Biochemist: How does a nanobody grip a surface that mixes acidic side chains, hydrophobic patches and backbone groups able to hydrogen bond? That is the problem at this site on the bacterial 23S rRNA (cytidine1920-2'-O)/16S rRNA (cytidine1409-2'-O)-methyltransferase.

The target is: MAKTRVDQMLVDRGLAESRTRAQALIMAGLVFAGTRKVDKPGQTLAEDVALDVRGRDHPWVSRGGIKLAHGLDHFGWDVTDTVAIDVGSSTGGFTDVLLSRGAARVYAVDSGTNQLAWKLRQDPRVVVHEQTSARILTAAHIPEPVDLIVCDASFIGLAKVLERPMSFATPGARLLALIKPQFEAGRSEVGKGGVVRDPEVRTRVCDAVVAWLSASGWPVSGVVESPITGPEGNVEYLVAAIRD

The starting nanobody is: EVQLVESGGGVVQPGRSLRLSCAASGFTISKYSMHWVRQAPGKGLEWIGNILRIGVAVYNPSLKSLVTISRDDSTNTLYLQMNSLRAEDTAIYYCARAGGGKFYVGPGTDGLAYWGKGTLVTVSS

Here is the predicted structure of the unmutated complex.
């Protein structure tokens, strides 16, 4: 029977967002293999072992859901009966929030493979577009107008990743996205470990995103700091906009 | 020391216009997001809007047809132009700035660290 490190298994199964987070959960005594507590992050277990994480700080398939839930609450947005694109869906934290709050349909778009949690994949309201760049979406992928775009994409700036998804929106459609300074700033402005530590760089990045949205016919409704940092400790922001 | 001083308040008839000023000292106004907030008698704080250091203004949707935020960088002064004033616009009007190193755009006032003393506007026939 093949064995794998438990910290990697937690990530692979969507029970932790990163190995660093998985290690923290294990060291906090929150991870169990059956009835037995797992107390060493590097411990190897059979690949089919049942794992349970107790005392999680959110009900979502990933901590990404914390970001979207906060944004929807902060901006007072009701998503009942919406048709949404989840850009950079990954494990599906954003999709999970949308479904739990009554979205009618979610197009879960991600360039990766086999990332979306099984319960979301089985929900008839979810249309899965994995191995699909948001930048190449067509009417075949998104055969109807959308009234909401949410984005937690990594390794790309918002202007690049959202241009195509925004083409499916109608006037009055809403956008709620993460500004991730580490993916907006110039290479020389990103510090050790991929972290943007300079608050001036973070401010300039946010200014630029707001200016871009305004110039694109998507006046910004607000910006708030994300309640949690990215996996490496980057400060991130939620930007809300409504299409003219 | 960061200081914000509002002026231009007073008694004004319904339907008229009024421009409020906020003189800033101790910092350069164009380097920060600047905000207007008001508080009607017996009510909580209501965020009106802000102007980003890049000159883009963001408004409370319920007020955006009634107000314009601008600034004059040469005099280090923030402005609030209010049109078609109504009795419910009676309030103390504050200018405010976010704390250093923080990026904040409304709605809400939780990110605002420096406040003026306010200027009273009374809309009365």
């Amino acid at each position: 029977m093949a064995k794998t490190r438990v910290d990697q298994m937690l990530v692979d199964r969507g029970l932790a967002e990163s190995r660093t987070r998985a290690q923290a959960l294990i060291m906090a005594g929150l991870v169990f293999a059956g009835t037995r507590k797992v107390d060493k992050p590097g411990q190897t277990l059979a690949e089919d072992v049942a794992l349970d994480v107790r005392g999680r700080d959110h009900p979502w398939v990933s901590r990404g859901g914390i970001k979207l839930a906060h944004g929807l609450d902060h901006f007072g947005w009701d998503v009942t009966d919406t048709v949404a694109i989840d850009v950079g869906s990954s494990t599906g934290g954003f999709t999970d929030v949308l479904l739990s709050r009554g979205a009618a349909r979610v197009y879960a778009v991600d360039s990766g493979t086999n990332q979306l949690a099984w319960k979301l994949r089985q929900d008839p309201r979810v249309v899965v577009h994995e191995q699909t760049s948001a930048r190449i979406l067509t009417a075949a992928h998104i055969p109807e107008p959308v009234d909401l775009i949410v984005c937690d994409a990594s390794f790309i700036g918002l202007a690049k990743v959202l241009e195509r998804p925004m083409s499916f929106a109608t006037p009055g459609a809403r956008l709620l996205a993460l500004i991730k300074p580490q993916f907006e700033a110039g290479r020389s402005e990103v510090g050790k470990g991929g972290v943007v530590r300079d608050p001036e760089v973070r401010t300039r990045v946010c200014d630029a995103v707001v200016a871009w949205l305004s110039a694109s016919g998507w006046p910004v409704s607000g910006v708030v700091e994300s309640p949690i940092t990215g996996p490496e400790g980057n400060v991130e922001y939620l930007v809300a906009a409504i299409r003219d | 020391e960061v200081q914000l001083v509002e002026s231009g308040g007073g008694v004004v008839q319904p339907g008229r216009s009024l421009r409020l000023s906020c003189a800033a000292s101790g910092f350069t106004i164009s380097k920060y997001s600047m905000h207007w907030v008001r508080q009607a008698p017996g009510k909580g704080l209501e965020w009106i809007g802000n102007i980003l250091r890049i000159g883009v203004a963001v408004y409370n949707p319920s007020l955006k047809s009634l107000v314009t935020i601008s600034r004059d960088d040469s005099t280090n002064t923030l402005y609030l132009q209010m049109n078609s004033l109504r009795a419910e616009d009676t309030a103390i009007y504050y200018c405010a700035r976010a704390g250093g190193g923080k990026f904040y755009v409304g709605p809400g006032t939780d990110g605002l660290a420096y406040w003026g003393k306010g200027t009273l506007v009374t809309v009365s026939s």

Structural biologist: The structures and binding effects are all computed rather than measured, so they may be mistaken. Numbering runs sequentially along each chain, with no antibody scheme.

Biochemist: How would binding shift if the binder took on P107T?

Structural biologist: It would likely weaken greatly. Pro107, in the binder's CDR3, rests against target His74 and Phe75, with a backbone hydrogen bond to His74. The threonine variant cannot be placed reliably. Proline's ring may hold the loop in shape, and it stays.

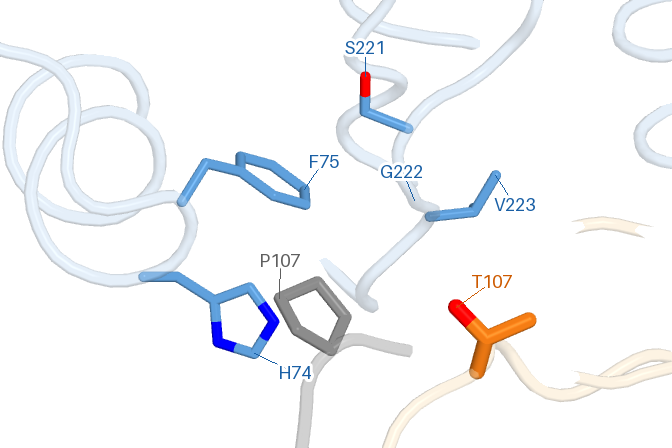
P107T laid onto the earlier pose, with the old side chain gray, the new one orange, and target residues including His74 and Phe75 blue. Dashes in these pictures mark polar contacts in a single prediction; a bond that most other predictions lack is treated as absent in the text.

Biochemist: Does Y104F make the binder stickier?

Structural biologist: Yes, it is predicted to be stickier, and it becomes the incumbent, the best design so far. Either ring at this CDR3 position only grazes target Val223, so the contacts do not explain why losing the hydroxyl helps.

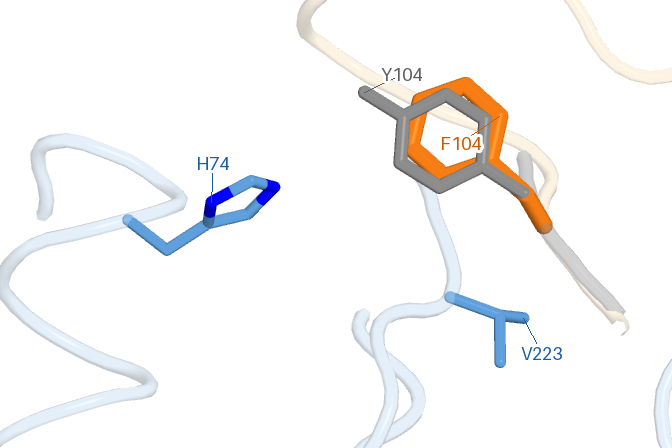
Y104F near target His74 and Val223.

Biochemist: Does L52Y/G101W favour binding or disfavour it?

Structural biologist: It strongly disfavours it in the prediction. Leu52 in CDR2 lies against target Val210, while Gly101 in CDR3 skims target Pro199 and Arg202. No dependable pose emerges for the variant. Crowding is plausible, but either large ring could be responsible.

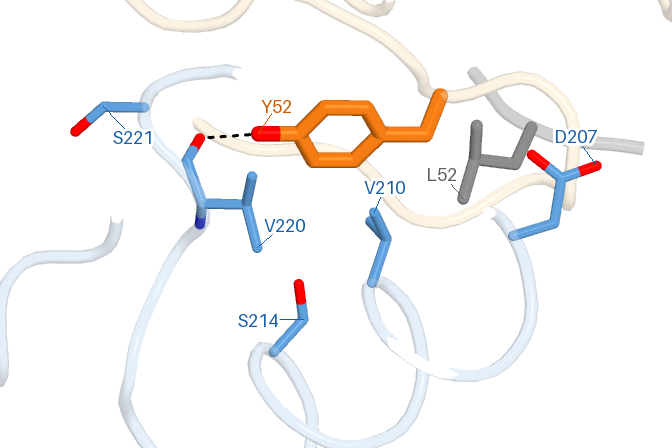
L52Y near target Asp207, Val210 and Ser214.

Biochemist: Does Y59S/V105K gain or lose affinity against the incumbent?

Structural biologist: It loses much of its predicted affinity, and its placement is uncertain. Tyr59 in CDR2 only brushes target Val220 and Ser221. Val105 in CDR3 sits against target Gly222 and Val223, pairing its backbone with Val223. Burying lysine's charge there could be costly, though this trial cannot separate the substitutions.

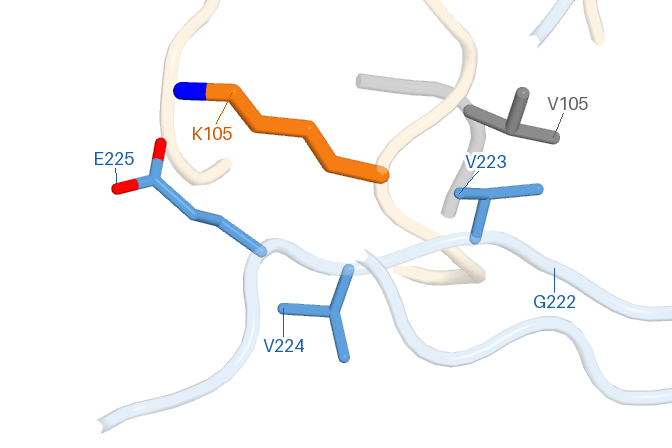
V105K laid onto the earlier pose, beside target Gly222 through Glu225.

Biochemist: What would V56L/F103Y do to binding?

Structural biologist: It would probably strengthen it, and both substitutions carry forward. In CDR3, Tyr103 keeps phenylalanine's contacts with target Thr203, Cys206, Val223 and Tyr237, and adds packing and a hydrogen bond to Asp207. In CDR2, Leu56 meets target Val210 where valine met Ala211. Some contacts go, including binder Gly106's backbone bond to target Val223. A hydroxyl suits the nearby carboxylate, but the credit belongs to the pair.

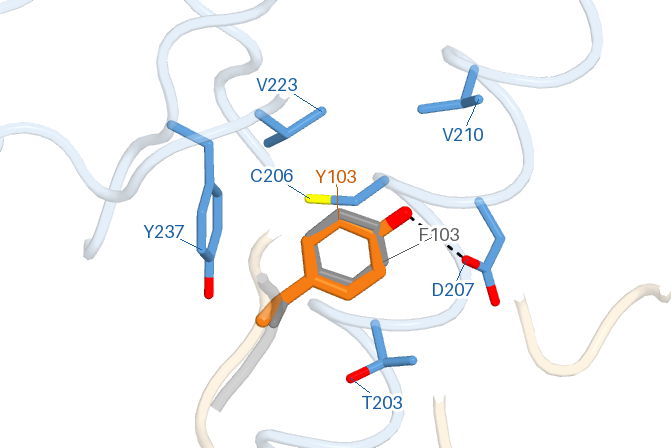
F103Y among target Thr203, Cys206, Asp207, Val223 and Tyr237.

Biochemist: Is the binder stickier with Y103W/V105L?

Structural biologist: No, it is expected to be far less sticky. Both changed binder residues normally press on target Val223, and Tyr103 also bonds to target Asp207. Enlarging both may overfill the space, and tryptophan lacks the hydroxyl, but there is no trustworthy pose to check.

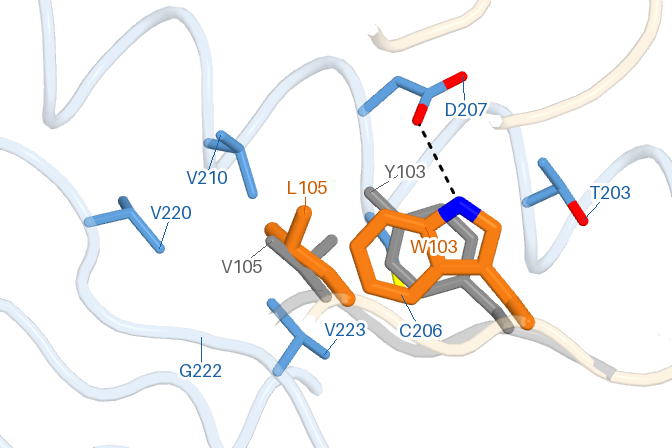
Y103W/V105L near target Cys206, Asp207 and Val223.

Biochemist: Is binding favoured or disfavoured by R53T/L56V?

Structural biologist: Disfavoured, as modelled. Arg53 in CDR2 forms salt bridges with target Glu200 and Asp207 and leans on Thr203. Threonine hydrogen bonds to Asp207 but offers no charge. Shortening binder Leu56 also removes its contact with target Val210, so either loss may matter.

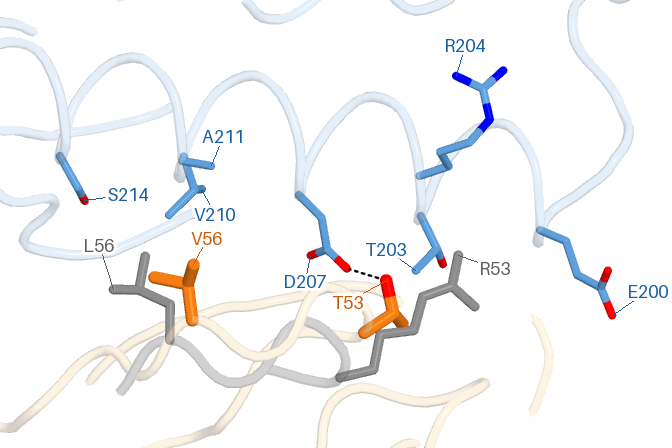
R53T/L56V near target Glu200, Asp207 and Val210.

Biochemist: Does affinity rise or fall with F104I/V105L?

Structural biologist: Computed affinity rises, making this the incumbent. Binder residue 104 still only grazes target Val223. Leu105 keeps valine's packing and backbone bond and also reaches target Val210, while binder Trp47, Leu56 and Val58 pick up contacts. Leucine can evidently fit, which casts suspicion on the tryptophan in Y103W/V105L, though neither substitution here is tested alone.

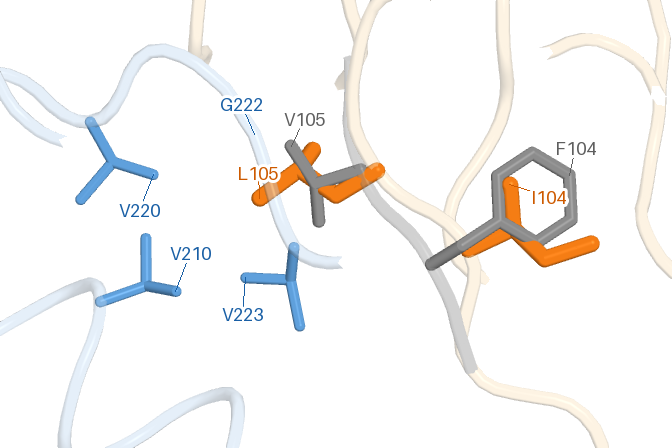
F104I/V105L beside target Val210, Gly222 and Val223.

Biochemist: How would binding respond to Y103R/L105I?

Structural biologist: It would likely weaken sharply, with no reliable pose. Arginine might seem suited to target Asp207, but binder Tyr103 also fills a partly hydrophobic space by target Cys206 and Val223, where a flexible, charged chain may fit poorly. Isoleucine's branching could also disturb binder residue 105's packing against the strand.

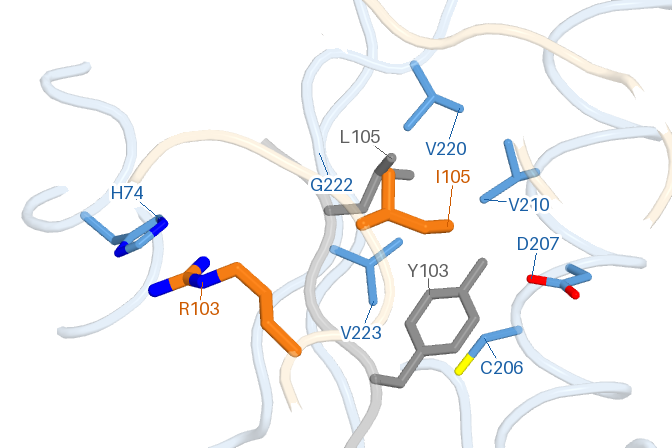
Y103R/L105I near target Cys206, Asp207, Val210 and Val223.

Biochemist: Does Y103W/P107M give a stickier binder?

Structural biologist: No, a far less sticky one by prediction, and it cannot be positioned confidently. The binder gives up the tyrosine that bonds to target Asp207 and the proline resting on target Phe75. This echoes earlier losses at both positions without apportioning blame.

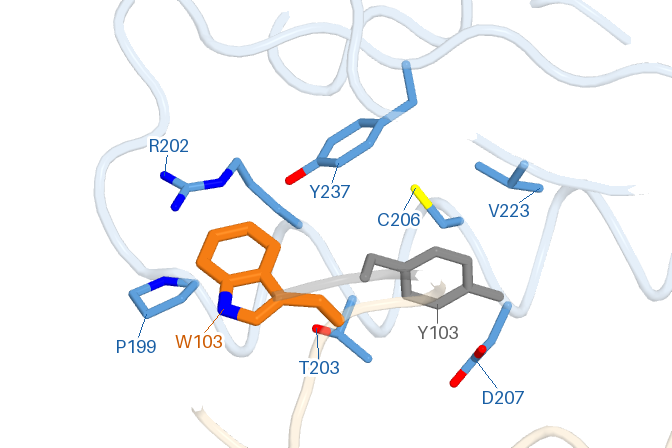
Y103W among target Thr203, Cys206, Asp207 and Tyr237.

Biochemist: Does S33N/L105V work for binding or against it?

Structural biologist: For it, the predictions say, and both substitutions are kept. Neither serine nor asparagine at CDR1 position 33 steadily touches the target. Binder Val105 loses target Val210 but retains the backbone pairing. Elsewhere, binder Arg53, Ile54 and Val58 gain packing on target Asp207, Ala211 and Ser221 respectively, while binder Trp47 and Leu56 lose theirs. CDR2 may settle differently, but the contacts give no clear cause.

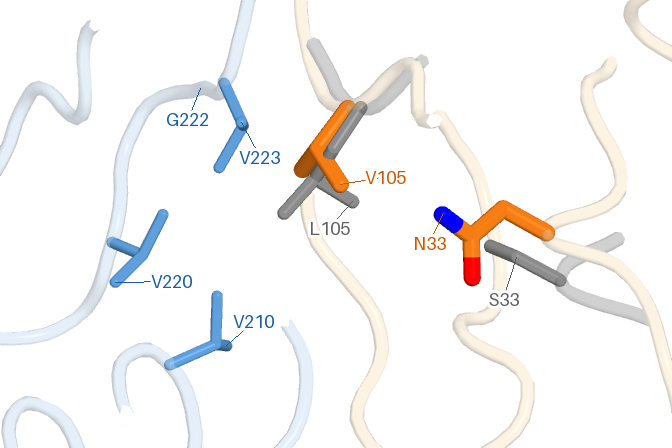
S33N/L105V, with target Val210, Gly222 and Val223.

Biochemist: Is affinity gained or lost with L56V/I104Y?

Structural biologist: Lost, according to the prediction. Binder residue 56 stays marginal, near target Ser214. Tyr104 now lies against target Val224, and binder Gly106 regains its backbone bond to target Val223. However, binder Lys102 loses a salt bridge to target Glu225, and Tyr103 its packing on target Asp207. The new contacts may not repay those losses.

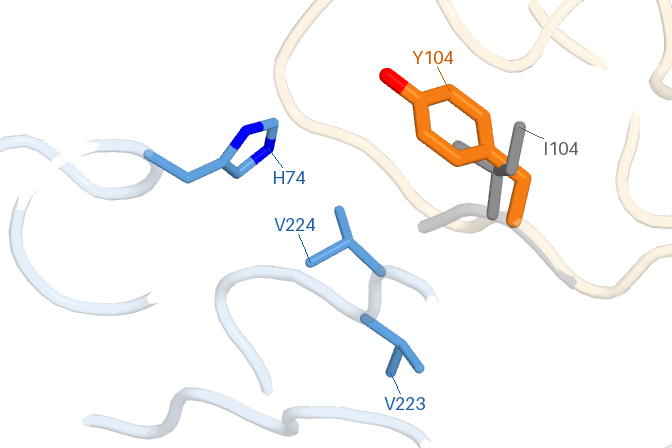
I104Y near target His74, Val223 and Val224.

Biochemist: How would binding change under G101S/G106Q?

Structural biologist: It would probably weaken. Both CDR3 glycines hardly touch the target, whereas Ser101 meets target Pro199, and Gln106 meets target Phe75 and makes a backbone hydrogen bond to His74. Meanwhile binder Pro107 loses its own bond to His74, binder Lys102 its salt bridge, and binder Leu52 its contact with target Val210. One or both glycines may permit a loop shape that side chains disturb.

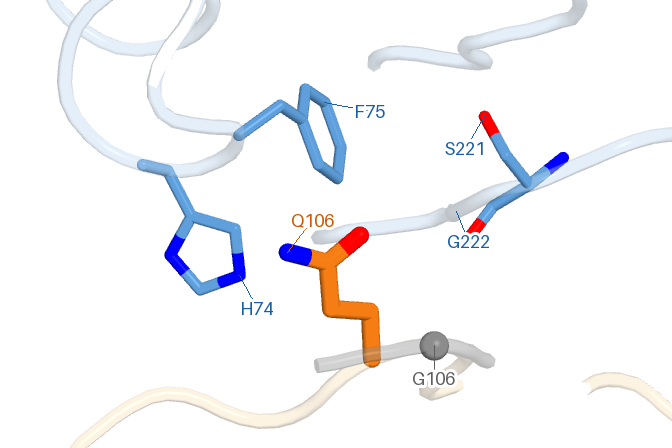
G106Q beside target His74 and Phe75.

Biochemist: Would R53F make it stickier?

Structural biologist: No, it is modelled as far less sticky. Binder Phe53 still touches target Thr203 and has a backbone hydrogen bond to Asp207, but the salt bridges to Glu200 and Asp207 vanish, and neighbouring contacts rearrange. As a lone substitution, this is the clearest suggestion that the acidic helix needs a positive partner.

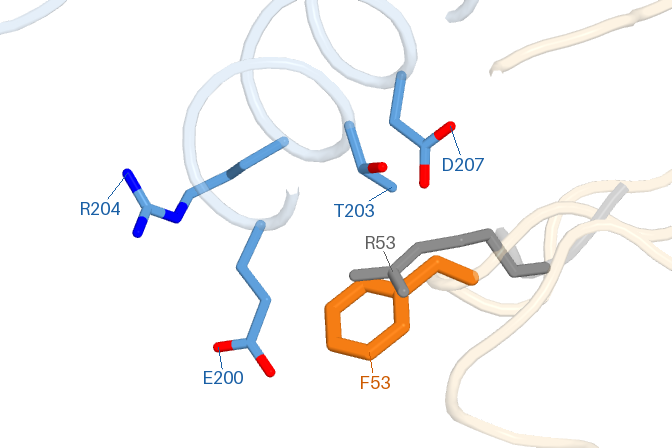
R53F near target Glu200, Thr203 and Asp207.

Biochemist: Which design comes out best overall?

Structural biologist: The one carrying S33N/V56L/F103Y/Y104I. It is predicted to bind far better than the start, with a confidently modelled interface.

Its sequence is: EVQLVESGGGVVQPGRSLRLSCAASGFTISKYNMHWVRQAPGKGLEWIGNILRIGLAVYNPSLKSLVTISRDDSTNTLYLQMNSLRAEDTAIYYCARAGGGKYIVGPGTDGLAYWGKGTLVTVSS

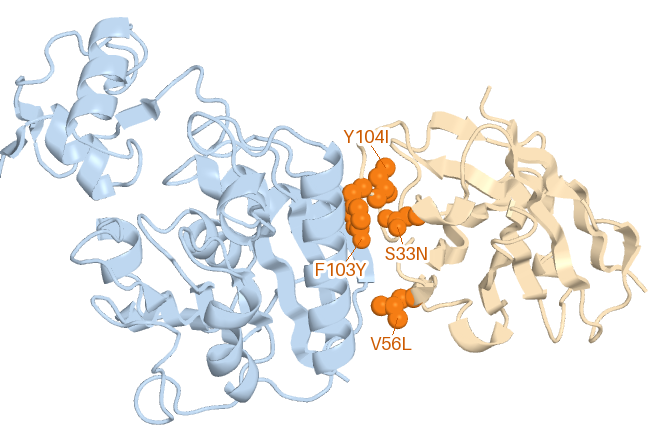
The final complex, with the target pale blue, the binder pale orange, and side chains differing from the start as orange spheres.

Biochemist: What does this target want from a binder?

Structural biologist: The predictions favour an interface carried by CDR2 and CDR3. Binder Arg53 supplies positive charge to target Glu200 and Asp207, as binder Lys102 does to target Glu225. Tyrosine at binder position 103 packs between helix and strand while bonding to target Asp207. Binder position 105 suits valine or leucine, its backbone paired with target Val223. Hydrophobic Leu52 and Ile54 on the binder cover target Val210 and Ala211, and binder Pro107 meets target His74 and Phe75.

The predictions argue against phenylalanine at binder position 53 and threonine at 107. Less certainly, since those substitutions come in pairs, they disfavour tryptophan or arginine at 103, lysine at 105, tyrosine at 52, and replacing the glycines at 101 and 106. Added contacts seem a poor bargain when they cost a salt bridge.